Nanobody design against an OmpR/PhoB-type domain

The target, an OmpR/PhoB-type domain-containing protein from Gammaproteobacteria, presents a mixed surface of helix, strand and loop. Its nonpolar side chains lie among polar and charged ones, so a binder must cover the former without leaving the latter stripped of water and unpartnered. All structures and binding effects here are computed predictions, not measurements.

Target sequence: MVGGARLPLSPTESKVLQLIIDAGEAPISRASLEEKLYGANTCKSNTVEVTICRLRQKLGQHGYRINATRNRGYTISQDGAA

Starting nanobody: QVQLVETGGGLVQAGGSLRLSCATSGFTSRLIYMGWYRQAPGKERELVASILLGVFISYADSVKGRFTISRDNAKNTISLEMNSLKPDDTAVYYCNIRESIRSRRFNWGQGTQVTVSS

Co-folded model of the target and the binder:
């Protein structure tokens, strides 16, 4: 549905979310996300951090969170599982 | 136990349409991932379409505008409607699901052959 009330994901947001889901229970590191998004040769940027921030806002409306596990990376969980 | 059965494949002329279905069983809750993949002879399996977290739909560039993924939660069915088929779409199509983010197991079906002629 085009133009609906749902917040669509950008191509980068979709790719990052897919990568986090593909990692399963294991966190996926920032470095791994950077490599998969734009390879080893690009200049360093905060694109992953900005994308995670945007994902958190969009996912919260659907009851999901992206967790940052110190020194390990990102995982996803579902709110209200209790 | 989790089971996936793909149906709806077959032989179709270029420009034609097919609707693939993936019957899922062994699930009673919301799936975190549903996807269709395809594998042509001599090539690696590639993602065609996915529903992330039950709400965010994504398509491979090669199928955008032609394929539609959907889910019928009441029937536990994941569908791929394929229109404007091209010979390059010829492949075995597989559905894939994830029950939860804590699952360690990918759940794949056996696949269904789609052949697009001329």
């Amino acid at each position: 549905m085009v133009g609906g009330a749902r917040l669509p994901l950008s191509p980068t947001e979709s790719k990052v979310l897919q990568l986090i889901i593909d990692a399963g229970e294991a966190p996926i590191s920032r470095a791994s996300l950077e490599e998969k998004l734009y390879g080893a040769n690009t200049c360093k940027s905060n694109t992953v951090e900005v994308t995670i921030c945007r994902l958190r806002q969009k996912l919260g409306q659907h009851g999901y969170r992206i967790n940052a596990t110190r020194n390990r990376g990102y995982t996803i969980s579902q709110d209200g599982a209790a | 136990q989790v089971q996936l059965v793909e149906t709806g494949g077959g032989l179709v002329q270029a420009g034609g349409s097919l609707r693939l279905s993936c019957a899922t069983s062994g699930f009673t809750s919301r799936l975190i991932y549903m996807g269709w993949y395809r594998q042509a002879p001599g090539k690696e399996r590639e993602l065609v379409a996915s529903i992330l977290l039950g709400v965010f739909i994504s398509y491979a560039d090669s199928v955008k505008g032609r394929f539609t993924i959907s889910r019928d939660n009441a029937k536990n069915t994941i569908s791929l409607e394929m229109n404007s088929l091209k010979p390059d779409d010829t492949a075995v199509y597989y559905c894939n699901i994830r029950e939860s983010i804590r699952s360690r197991r990918f759940n794949w079906g056996q696949g269904t052959q789609v052949t697009v002629s001329s």

Numbering is sequential along each chain. Replacements are always in the binder, and each mutant is compared with the template, the best design so far. The starting nanobody has no reliably modelled binding position.

V55I, in CDR2, is evaluated for its effect on binding, and the predicted call is neutral. The side chain grows slightly, but neither version docks convincingly, so there are no contacts to compare. The template stays.

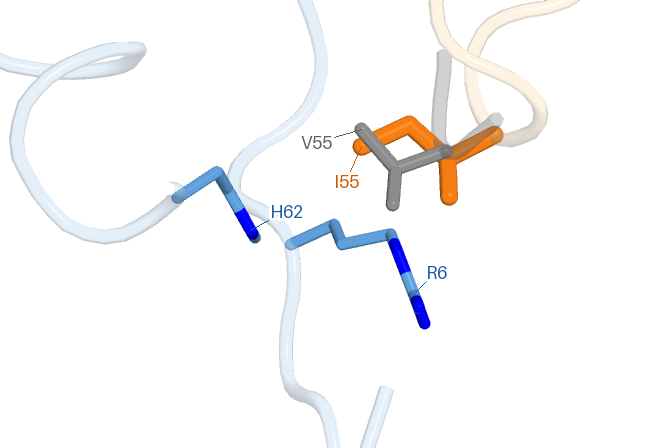
V55I with target R6 and H62, showing the old side chain in gray, the new in orange and target residues in blue. In every panel, a dashed line is a polar contact in that particular model; some don't hold up in repeat predictions, and the text doesn't count them.

For I101F, in CDR3, the takeaway is that predicted binding improves. A defined complex appears, with F101 against target Y64, I76 and S77. The broad aromatic ring plausibly anchors the loop on these strand residues better than isoleucine can. This mutant becomes the template.

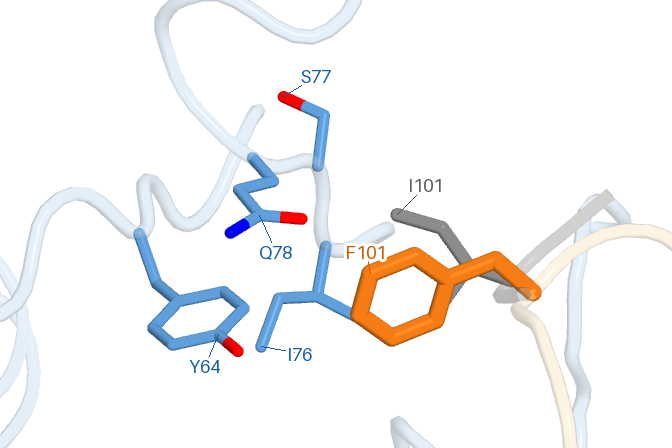
I101F with target Y64, I76, S77 and Q78.

The computed verdict on S50M, G54S, R102P and R105T is much worse binding. Binder R102 had packed against target E25 and formed a salt bridge, which proline cannot make. S50 only grazed target Q18, while G54 and R105 had no lasting contact. Docking becomes uncertain, and no single replacement can be blamed.

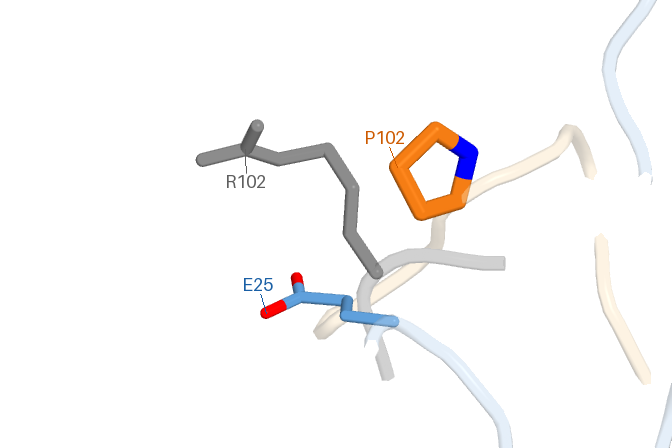
R102P with target E25.

With Y33Q, L52V, L53M and F101L, the interface is likely worse than the template's. No dependable complex remains. Binder L52 had covered target L17, Q18 and I21, and L53 had met L17, I21, Y64 and I76. Reshaping both while removing the F101 ring may disturb too much nonpolar packing.

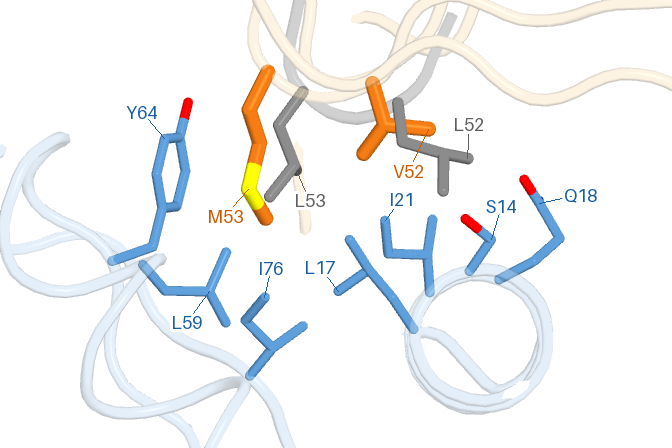
L53M and L52V with target S14, L17, Q18, I21, L59, Y64 and I76.

Y33N, V55I, I57L and S58N likely make a tighter binder. In CDR1, N33 hydrogen-bonds to target Q18, which tyrosine only brushed. In CDR2, N58 also bonds to Q18 and rests on S14, I55 keeps valine's contact with H62, and L57 grazes S14. Binder L47 and S50 engage Q18 too, and F101 gains a backbone hydrogen bond with target E25. Small polar partners appear to suit the Q18 amide, though credit is shared. All four replacements carry forward.

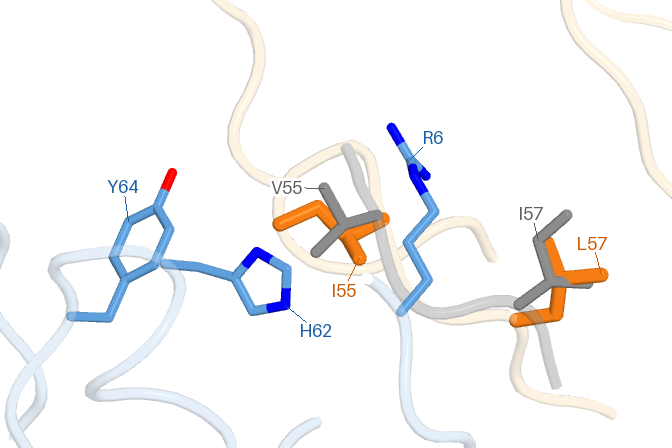
V55I and I57L with target R6, H62 and Y64.

The predicted call on S29G with F56D is strongly unfavorable. Position 29 stays off the interface. Binder F56 had packed on target L9, L17 and L59, whereas aspartate keeps only L9 and hydrogen-bonds to S14. The F101 backbone bond to E25 also goes. A charge beside these leucines probably costs more than the new bond returns.

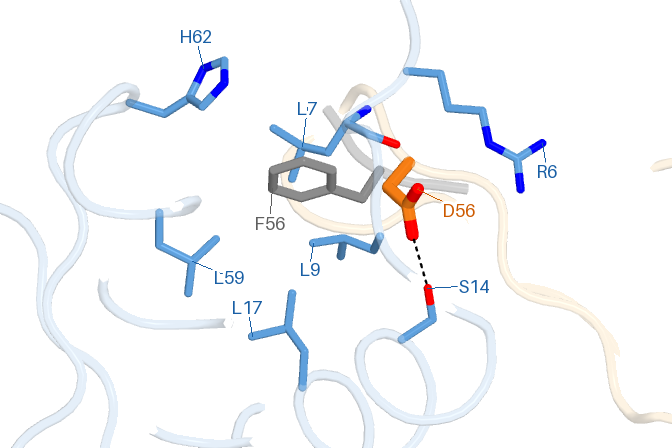
F56D with target R6, L7, L9, S14, L17, L59 and H62.

Under L52N and F101M, modelled binding deteriorates. The nanobody shifts, N52 keeps target L17 and I21 but loses Q18, and binder N58 loses its Q18 bond. M101 merely skims target G24, E25 and I76, where the ring had packed closely and held a backbone bond. Either the polar amide or the flexible methionine could be responsible.

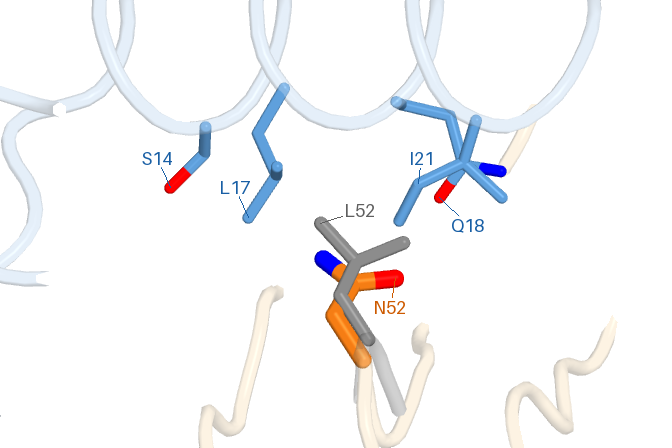
L52N with target S14, L17, Q18 and I21.

For I32V, in CDR1, the computed verdict is improved binding. Both side chains touch target I21 only lightly, so the contacts do not explain the gain. V32 joins the template.

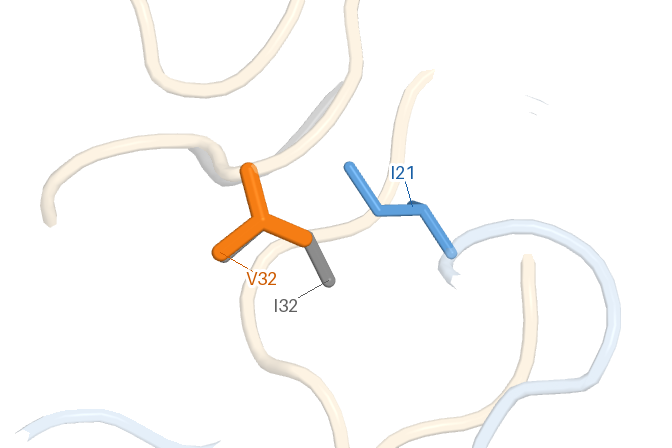
I32V with target I21.

The interface with L53M and L57H is likely far worse than the template's. Binder position 53 keeps target Y64 but trades I21 for L59 and I76, while binder N33 picks up I21. H57 grazes S14 as leucine did. Leucine's branched shape may fit position 53 better, but these contacts hardly explain so large a drop.

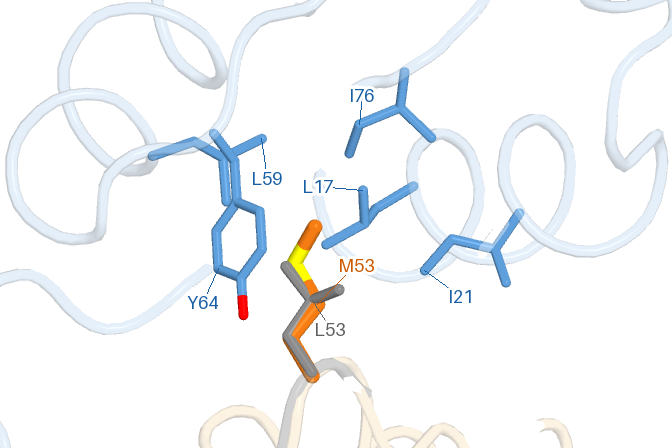
L53M with target L17, I21, L59, Y64 and I76.

R30Y, N33R, L52F and R98P likely make a much looser binder. The model no longer settles on a placement. Binder N33 had bonded to target Q18, L52 had packed on the same helix, and R98 had lightly touched I21, D22 and G24. Larger residues at 33 and 52 may crowd the helix, and proline may distort CDR3.

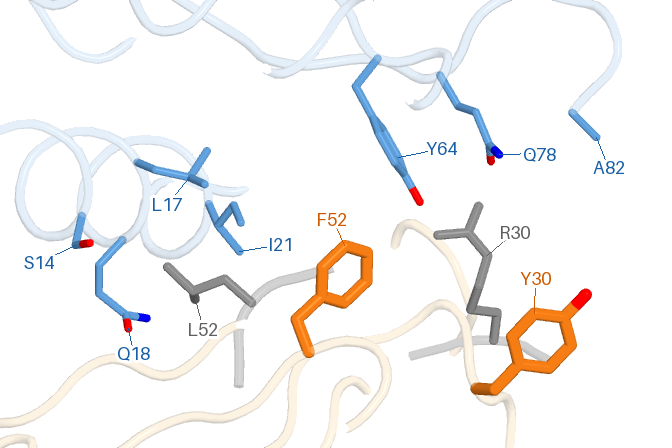
R30Y and L52F, laid onto the earlier design's pose, with target S14, L17, Q18, I21, Y64, Q78 and A82.

For L52M, L53P, I55T and L57P, the predicted call is strongly unfavorable. Docking is unreliable, leaving no assured counterpart to the leucine packing at 52 and 53 or to I55's contacts with target R6 and H62. Prolines restrict the backbone and lack an amide hydrogen, so they may deform CDR2.

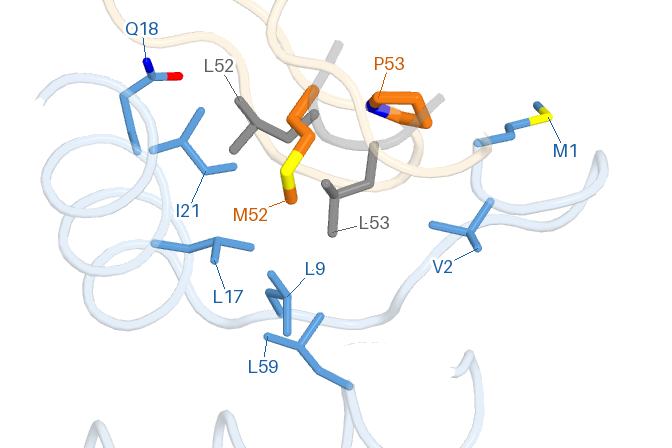
L52M and L53P with target M1, V2, L9, L17, Q18, I21 and L59.

With L31P and S103N, the takeaway is that modelled binding improves. Neither position contacts the target steadily, before or after. However, binder V32 now packs on target I21, and N33 hydrogen-bonds to D22. An indirect effect on loop shape is plausible, and both replacements are kept.

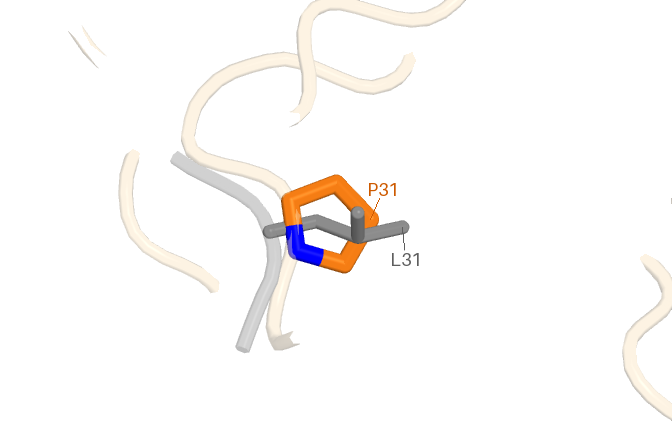
L31P, with no target residue close enough to draw.

The computed verdict on N33Y, L52Y, L57S and F101M is much worse binding. No credible complex forms. In the template, N33 bonds to target D22, the L57 backbone bonds to S14, and L52 and F101 supply nonpolar packing. Bulky tyrosines at the helix and the loss of the CDR3 ring are both possible causes.

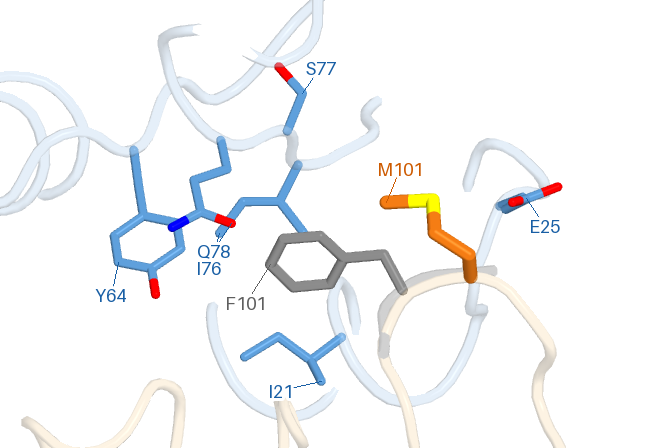
F101M with target I21, E25, Y64, I76, S77 and Q78.

With S50Q, G54I, R98W and R102K, the interface is likely far worse than the template's. The binder's placement becomes doubtful. S50 had bonded to target Q18, R98 to the D22 backbone, and R102 had paired with E25. Lysine preserves the charge, but the other replacements add bulk and may disrupt polar contacts or the CDR2 turn.

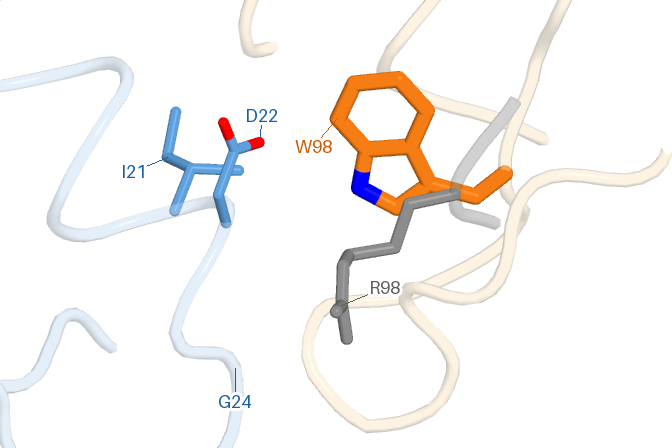
R98W with target I21, D22 and G24.

R30S, F56V, E99P and R105A likely make a tighter binder. Of these positions only 56 contacts the target, where valine keeps L9 and L17 and exchanges L59 for L7. Binder I55 gains packing on target L7 and backbone hydrogen bonds with R6 and L7, while N33 loses its D22 bond. A smaller side chain that stays nonpolar, unlike aspartate, may let the backbones meet, although F56V is not tested alone. All four enter the template.

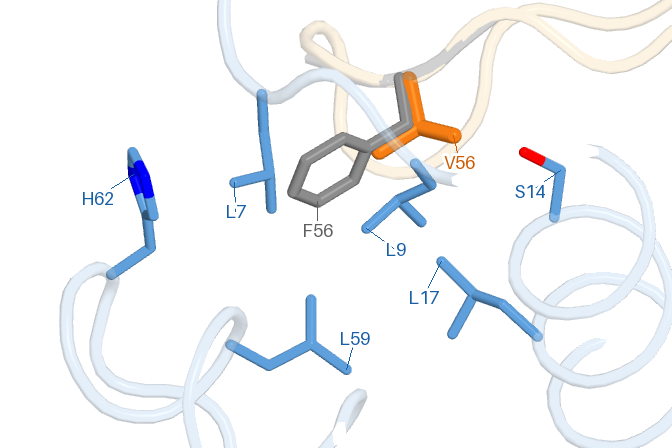
F56V with target L7, L9, S14, L17, L59 and H62.

The predicted call on S50V, L52I, L53Y and G54F is strongly unfavorable. The complex loses definition. Valine cannot supply S50's hydrogen bond to target Q18, and the new aromatics may overfill the region where binder L53 met target L17, I21 and Y64.

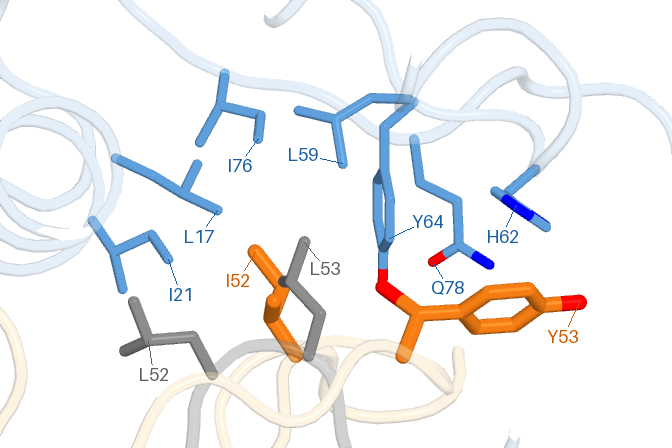
L53Y and L52I with target L17, I21, L59, H62, Y64, I76 and Q78.

Under L52W, L53I, L57R and R98D, modelled binding deteriorates sharply. No trustworthy placement emerges. Both helix-facing leucines change shape, arginine replaces the leucine resting on target A5, and aspartate removes R98's donor for the D22 backbone. Crowding and repulsion near acidic D22 may both contribute.

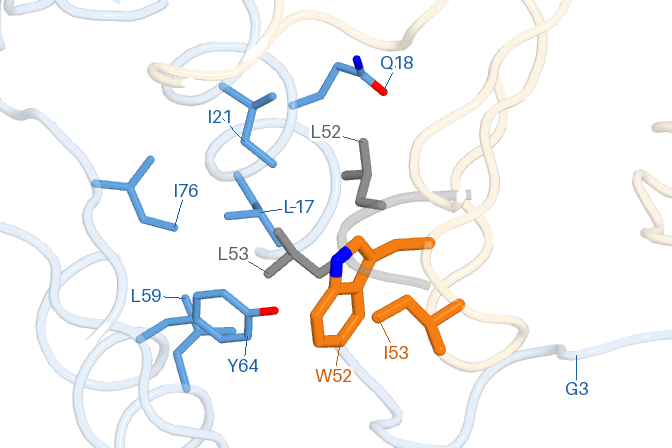
L53I and L52W, laid onto the earlier design's pose, with target G3, L17, Q18, I21, L59, Y64 and I76.

The best design overall is the template that took on R30S, F56V, E99P and R105A. Its predicted binding is far better than the starting nanobody's, and its interface is confidently modelled.

Final sequence: QVQLVETGGGLVQAGGSLRLSCATSGFTSSPVNMGWYRQAPGKERELVASILLGIVLNYADSVKGRFTISRDNAKNTISLEMNSLKPDDTAVYYCNIRPSFRNRAFNWGQGTQVTVSS

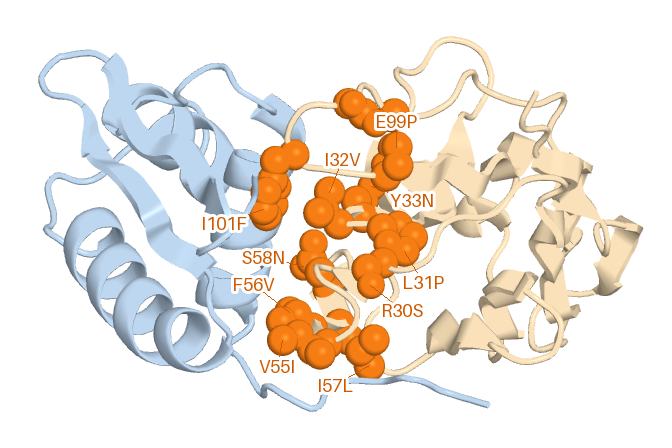
The final complex, with the target pale blue, the binder pale orange and side chains that differ from the start as orange spheres.

The predictions favor nonpolar cover for target L17, I21 and Y64, supplied by binder L52 and L53 with V32 alongside. They favor an aromatic ring at binder 101 against target Y64, I76 and S77. Near target L7 and L9, aliphatic I55 and V56 fit well, with the I55 backbone bonding to R6 and L7. Target Q18 takes small polar partners, namely binder N33, S50 and N58, while binder arginines 98 and 102 meet the D22 backbone and E25.

The same predictions argue against a negative charge at binder 56, prolines in CDR2, bulky residues at 33, 50 and 52 through 54, and giving up the ring at 101. Every mutant that replaces L52 or L53 fares worse. These warnings all come from combined replacements, so each is less certain for a single position.